Fitting a nanobody to an AraC-type arabinose-binding domain

The surface our nanobody covers is a stretch of beta strands bordered by loops and a short helix, with nonpolar side chains on the strands and several arginines nearby. It belongs to an AraC-type arabinose-binding/dimerisation domain-containing protein from a Chloroflexota bacterium.

Here is the target sequence: MEHEEPKRRQPEERFAGSEHLFDLLASADGLRKEAEPARQGHRQITLFHHGGLSVVLFDFEAGGRLSDHSADGVVAIQTIGGMIDVATREATRELPAGSLLVLEPNVVHEVVARAPSQMLLTVHLRHD

And here is the starting nanobody: EVQLVESGGGLVQAGGSLRLSCVASGIDLDSDEVAWYRQPPGNERDWVATIFVAILDSADSVKGRFTVSRDNAKNTLYLQMNSLEPEDTATYYCWDDNPGIWGQGTLVTVSS

This is the structural model for those sequences.
């Protein structure tokens, strides 16, 4: 079987080192240009992972969405560009660029992008 | 090296259930996206469901019937398939978005 070339560096190489600097907009542009079609209108990459902490960048097409989900940990949602809606049982909140929403553990939420958008998701799982 | 090994496929009656497993090595499931795809006979592979960190998502055609889950201690991704229909007949593949590696697949046949 022919060995496929990875589209990204392996995890052990990608997360190595003690300092990690990202240009979020450049990284999002890279996601947008990937050859495979976006699933449900989004592409994502884990920028950093250590212990229970993950930092994930999303690139959304207009109408792209993440269905209802929750985490056993604190979730911070930052809109880098565009406009996303985050729906919880309490409300649907509009998050234009520059918004930060923090959710306590186990809050169920859905994300829908109204326009092409970039979102940074930081998750710290409570139980590692 | 990343390796993905699927199991649990088989023949099942319509309305029945199956649980598929995908054992991962060379990758930490809580640091990257892993997903289930399926390829019906004579068709292209279709996305079924994804787990990514704490995010679970699935195709509209399987919502409410299929549930993806993960056991980090065993580095294993699961697909619980309920209320199976003949249209669910396919080879089911586990996939890692990075580096873009597929397992060899497990065949699910749903008879009417």
């Amino acid at each position: 079987m022919e060995h496929e070339e990875p589209k990204r560096r392996q995890p052990e190489e990608r997360f190595a080192g003690s300092e990690h600097l990202f240009d979020l907009l450049a990284s999002a542009d890279g996601l947008r240009k990937e050859a495979e079609p976006a699933r449900q209108g989004h592409r994502q990459i884990t920028l950093f992972h250590h212990g229970g902490l993950s930092v994930v960048l999303f690139d959304f097409e207009a109408g792209g969405r993440l269905s209802d989900h929750s985490a056993d940990g604190v979730v911070a949602i930052q809109t880098i560009g565009g406009m996303i809606d985050v729906a919880t049982r309490e409300a649907t909140r509009e998050l234009p660029a520059g918004s930060l929403l923090v959710l306590e553990p186990n809050v169920v939420h859905e994300v829908v992008a109204r326009a092409p958008s970039q979102m940074l998701l930081t998750v710290h799982l409570r139980h590692d | 090296e990343v390796q993905l090994v699927e199991s649990g496929g088989g023949l099942v009656q319509a309305g029945g259930s199956l649980r598929l497993s995908c054992v991962a090595s060379g990758i930490d499931l809580d640091s990257d996206e892993v997903a289930w795809y399926r390829q019906p006979p004579g068709n292209e592979r279709d996305w079924v469901a994804t787990i990514f960190v704490a995010i679970l998502d699935s195709a509209d055609s399987v919502k409410g019937r299929f549930t993806v889950s993960r056991d980090n201690a065993k580095n294993t991704l699961y697909l619980q398939m309920n209320s199976l229909e003949p249209e669910d007949t396919a080879t089911y593949y586990c996939w890692d978005d990075n580096p873009g590696i597929w397992g060899q697949g497990t065949l699910v046949t749903v008879s009417s």

We number each chain sequentially, without an antibody numbering scheme. Each step makes a replacement in the best nanobody so far, the incumbent, and is judged against it. All the structures and binding effects are computational estimates, and it would take experiments to confirm them.

Step 1. We begin in CDR1 with D28E, which ranks about the same as the start. Aspartate only grazes target H49, and the longer glutamate does likewise, so the extra reach seems to find nothing useful. We keep the starting design.

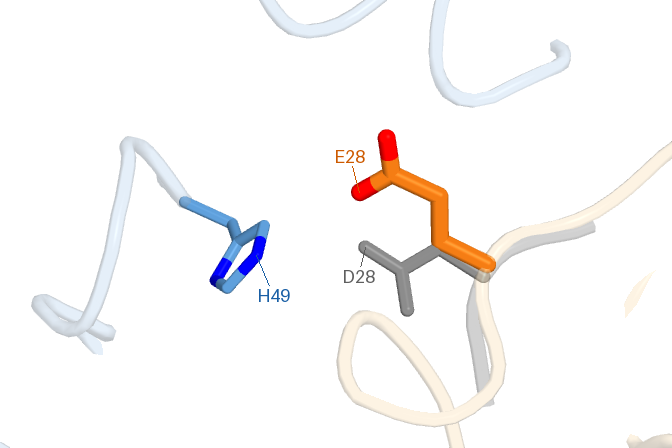
D28E beside target H49, with the old side chain gray, the new one orange and the target blue. Dashes in these pictures mark polar contacts in a single prediction; a bond that most other predictions lack is treated as absent in the text.

Step 2. E33D, also in CDR1, ranks better. The shorter acid keeps the salt bridge to target R39 and the hydrogen bond to target Q44, and now also lies against that glutamine. Binder Y37 picks up target P37 and binder F52 reaches target L66, although some contacts elsewhere lapse. Perhaps the shorter side chain lets this region sit closer. This design becomes the incumbent.

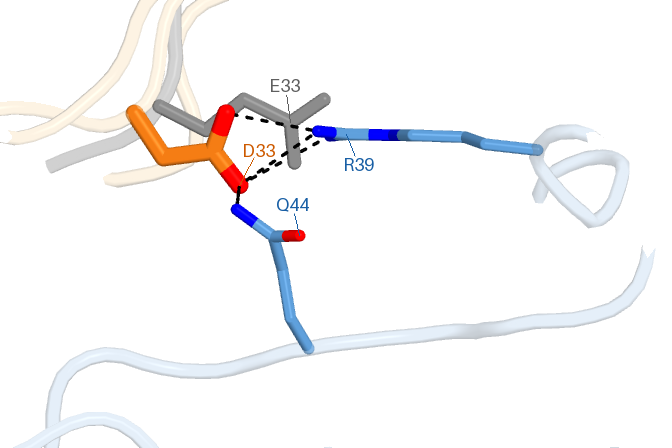
E33D with target R39 and Q44.

Step 3. With N98D in CDR3, predicted affinity decreases. Asparagine rests against P11 and R14 of the target helix, whereas aspartate touches target R8 and R14 and forms a salt bridge with the latter. Meanwhile, binder Y37 and F52 give up their new contacts. An added charge pair apparently need not improve the whole interface. N98 stays.

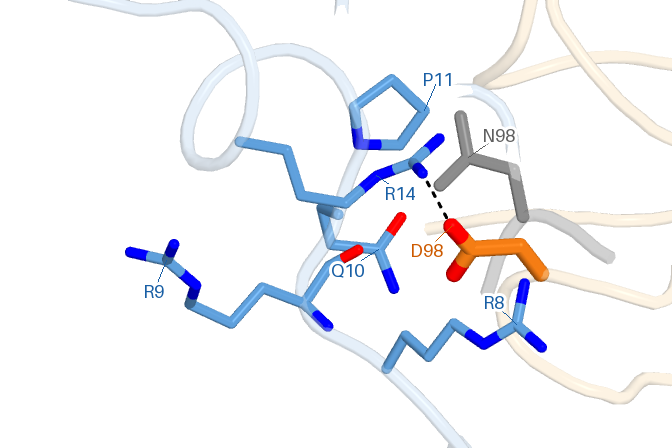
N98D with target R8, P11 and R14.

Step 4. D57H, in CDR2, brings a predicted loss. Aspartate lightly brushes target L66 and S67, and histidine settles more fully against that leucine. These contacts do not explain the result, and we retain D57.

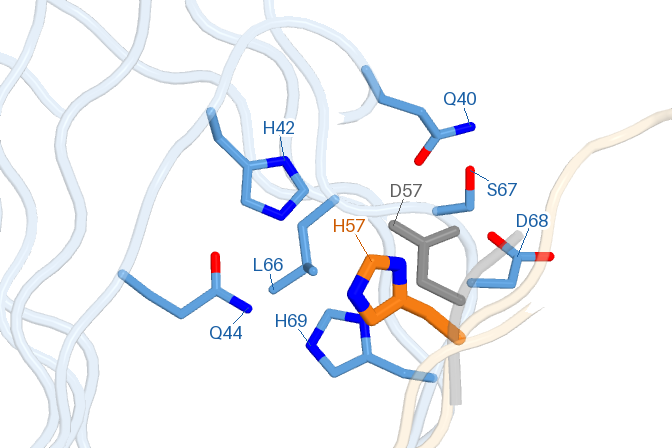
D57H near target L66 and S67.

Step 5. Back in CDR1, D33Q ranks worse. Glutamine preserves the contacts with target Q44, but a neutral amide cannot form the salt bridge to target R39. Binder T50 loses its hydrogen bond to that arginine as well. The charge probably matters here, and the incumbent holds.

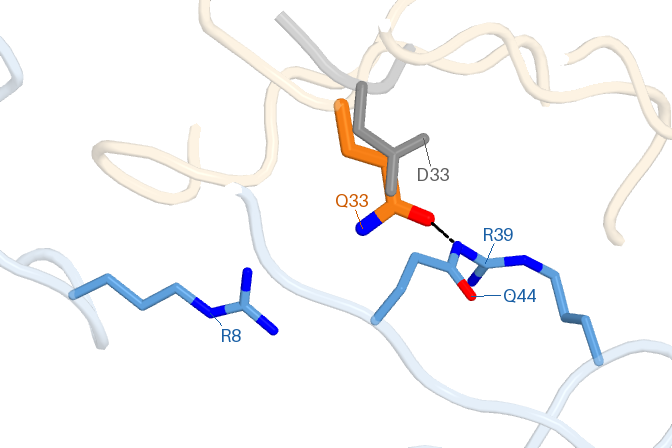
D33Q with target R8, R39 and Q44.

Step 6. Predicted affinity decreases with S31A in CDR1. Like serine, alanine touches target H49, and it adds target F15. However, binder Y37 lets go of target P37, and binder D60 loses its salt bridge to target R65. A polar side chain may suit this spot better, so S31 remains.

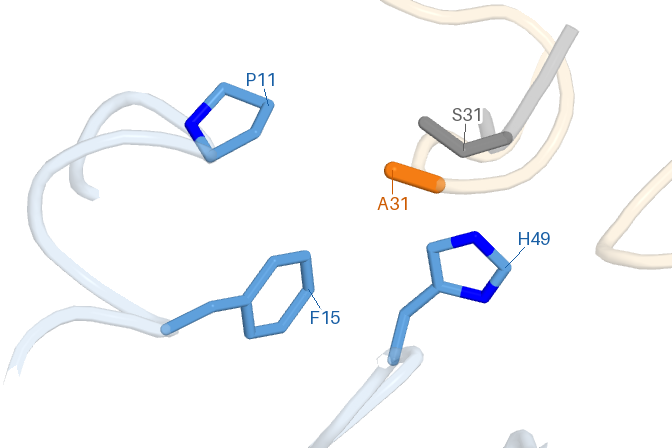
S31A among target P11, F15 and H49.

Step 7. G100F, in CDR3, is a predicted loss. Glycine has no consistent partner, while the new ring meets target R8 and E36. Binder W95 loses its own contact with that glutamate, and binder Y37 leaves target P37. The added bulk may displace existing contacts, and we keep glycine.

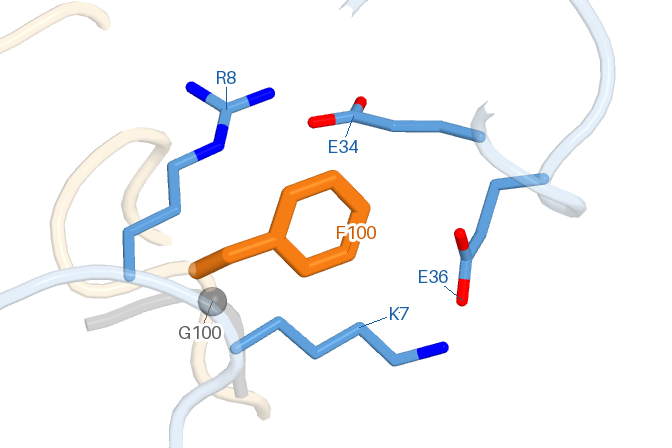
G100F with target K7, R8, E34 and E36.

Step 8. T50V, in CDR2, leaves predicted affinity essentially unchanged. Threonine hydrogen-bonds to target R39, and the similarly sized valine simply leans on it. One hydrogen bond elsewhere is traded for another. The hydroxyl looks dispensable, but the incumbent keeps T50.

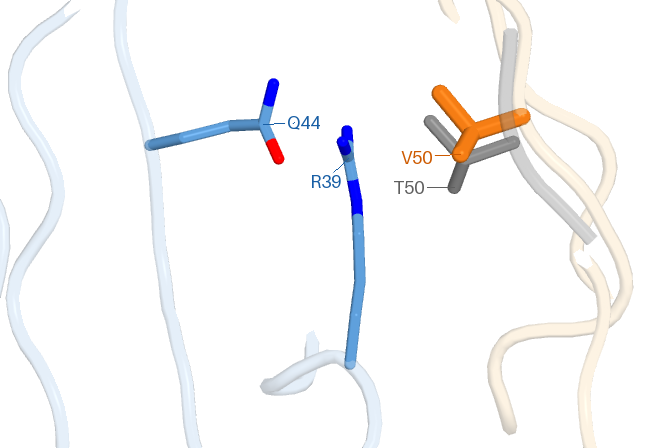
T50V beside target R39 and Q44.

Step 9. V53Y, in the same loop, ranks worse. Valine nestles against S54, V123 and L125 on the target strands. Tyrosine keeps the serine contact but exchanges the two nonpolar partners for target T46 and H49, which suggests that the ring is too large for valine's place. We stay with V53.

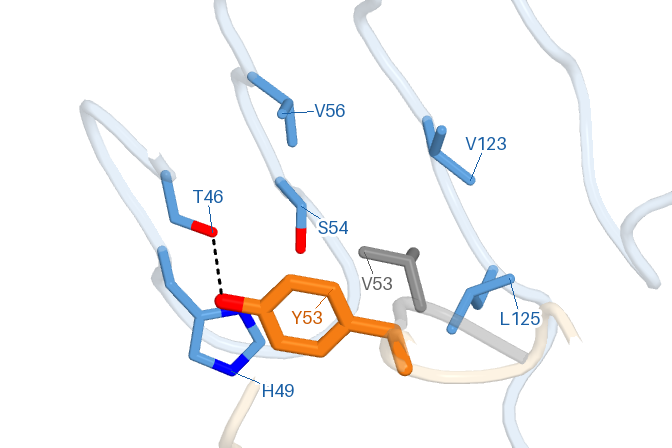
V53Y with target T46, H49, S54, V123 and L125.

Step 10. For L56V in CDR2, predicted affinity decreases. Both side chains make only glancing contact with target H69, so the interface offers no clear explanation. Leucine is retained.

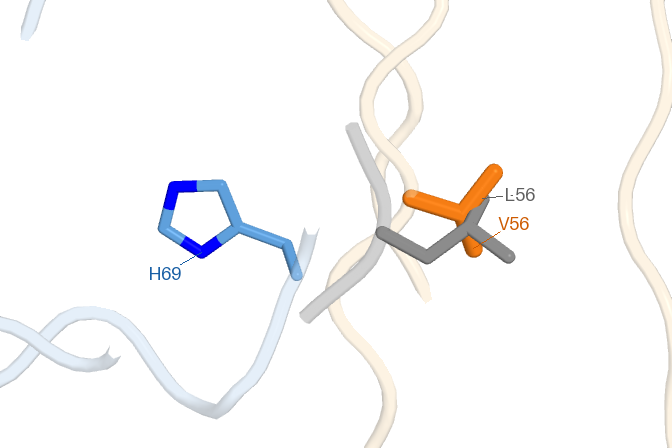
L56V near target H69.

Step 11. F52R, also in CDR2, ranks far worse. Phenylalanine lies against target Q44, F58 and L66, but with arginine the nanobody cannot be placed reliably, so we have no new contacts to interpret. A charge is plausibly a poor substitute for a ring on this largely hydrophobic patch. The incumbent stands.

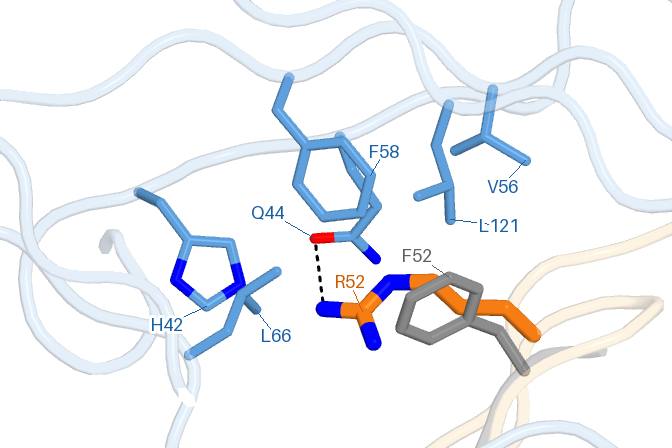
F52R with target Q44, V56, F58, L66 and L121.

Step 12. D33S, in CDR1, gives a predicted loss. Serine still hydrogen-bonds to target Q44, but the packing there disappears, and target R39 loses both the salt bridge and its hydrogen bond with binder T50. Together with the glutamine result, this argues that polarity alone is insufficient. We keep D33.

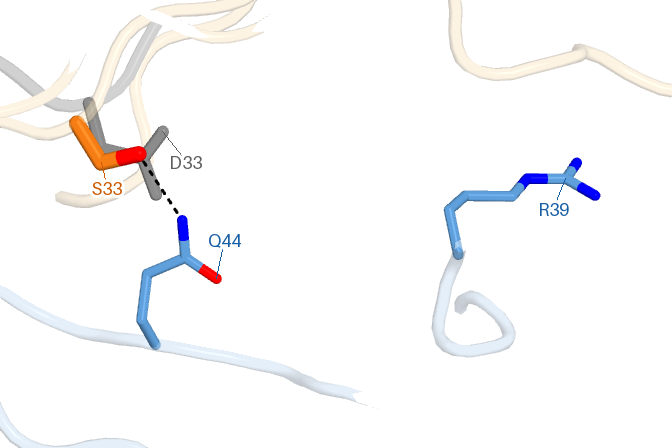
D33S with target R39 and Q44.

Step 13. Predicted affinity increases with S31N in CDR1. Asparagine maintains serine's contact with target H49 and adds a hydrogen bond to it. In the binder framework, the D60 backbone gains a hydrogen bond to target Q40, and W102 meets target P37. A polar group with more reach may be what helps, consistent with alanine's poorer showing. The new incumbent carries S31N+E33D.

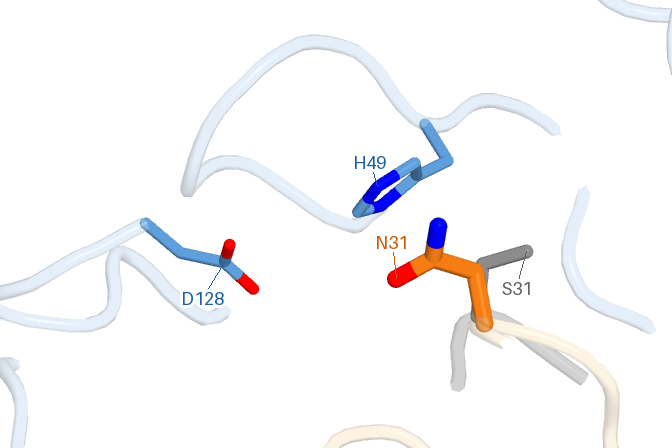
S31N with target H49 and D128.

Step 14. N98D, tried on this incumbent, ranks worse. Asparagine's hydrogen bond to target R14 becomes a salt bridge, and contact with target P11 persists, but binder D97 loses its own salt bridge to that arginine. The adjacent acids may compete, although that exchange does not appear in step 3. We retain N98.

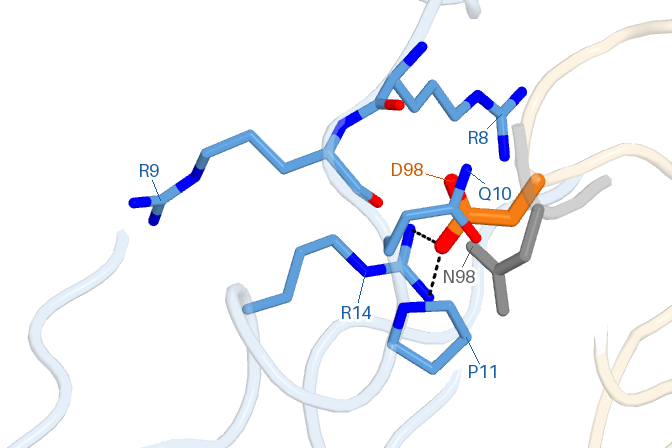
N98D in the S31N+E33D design, with target R8, P11 and R14.

Step 15. D57W, in CDR2, produces a large predicted loss. In this incumbent, aspartate touches target L66 and hydrogen-bonds to both the backbone and side chain of target S67. Tryptophan contacts target H42 and L66 without those bonds, and binder F52 separates from target Q44, L66 and L121. Given the histidine result, this site seems to prefer a small acid to a ring. D57 stays.

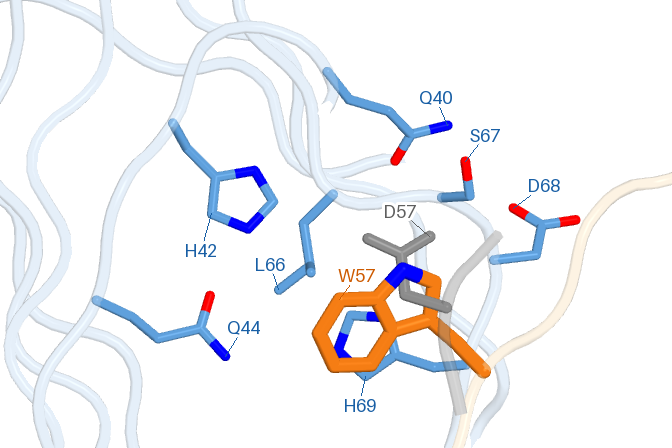
D57W among target H42, Q44, L66 and S67.

Step 16. With P99A in CDR3, predicted affinity decreases sharply. Proline sits against target Q10, while alanine only skims target P6 and K7. Binder D97 switches its salt bridge from target R14 to target K7 and approaches the like-charged target E34. Proline's rigidity may hold the loop in position, and we keep it.

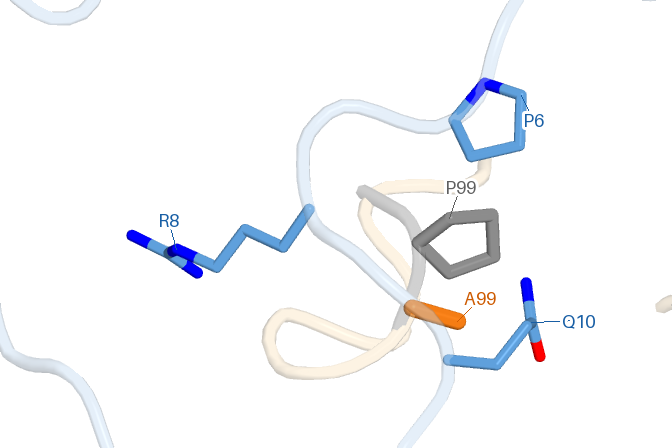
P99A with target P6, R8 and Q10.

Step 17. D32L, in CDR1, brings a predicted gain. Although this aspartate pairs with target R14 in the starting design, it has no lasting partner in the incumbent. Leucine rests against target P11, so the likely benefit is exchanging an idle charge for a nonpolar contact. We carry it forward.

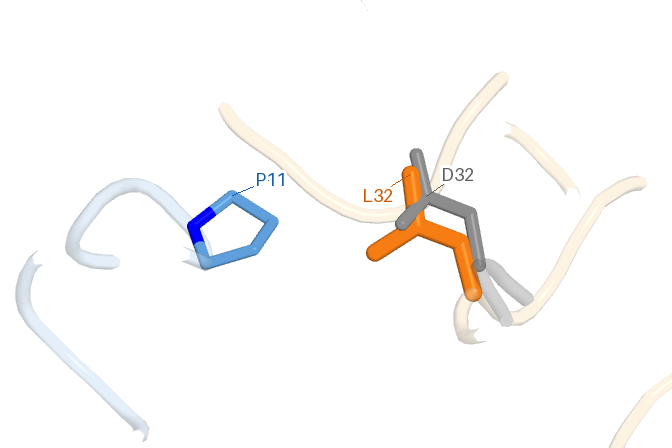
D32L beside target P11.

The best design overall is therefore S31N+D32L+E33D, which ranks far better than the start. Its sequence is: EVQLVESGGGLVQAGGSLRLSCVASGIDLDNLDVAWYRQPPGNERDWVATIFVAILDSADSVKGRFTVSRDNAKNTLYLQMNSLEPEDTATYYCWDDNPGIWGQGTLVTVSS

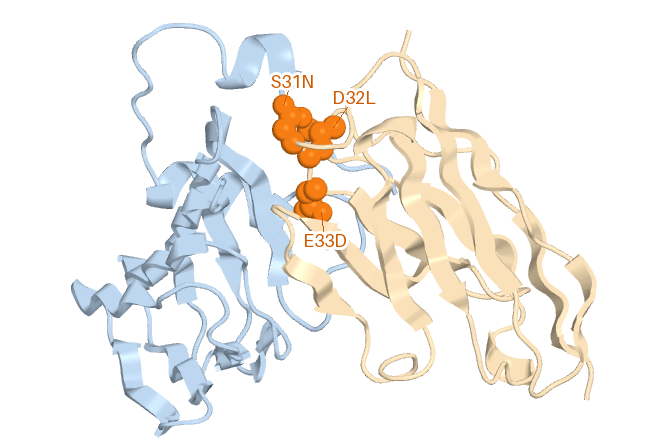
The final complex, with the target pale blue, the binder pale orange and the side chains of S31N+D32L+E33D as orange spheres.

So what does this target want from a binder? In CDR1, the predictions favor a short acid at position 33 for target R39 and Q44, a nonpolar side chain at 32 for target P11, and asparagine at 31 against target H49, though its hydrogen bond is absent from the final model. In CDR2, they favor aromatic F52 on target F58, L66 and L121, compact V53 on target V123 and L125, and D57 bonded to target S67. Binder L56 is also preferred to valine, for unclear reasons. In CDR3, they favor neutral N98 and rigid P99 beside D97, which pairs with target R8 and R14.

They disfavor removing the charge at binder position 33, shrinking 31 to alanine, putting arginine at 52 or a second acid at 98, and adding rings at 53, 57 or 100. On this surface, judge each new contact together with the contacts it displaces.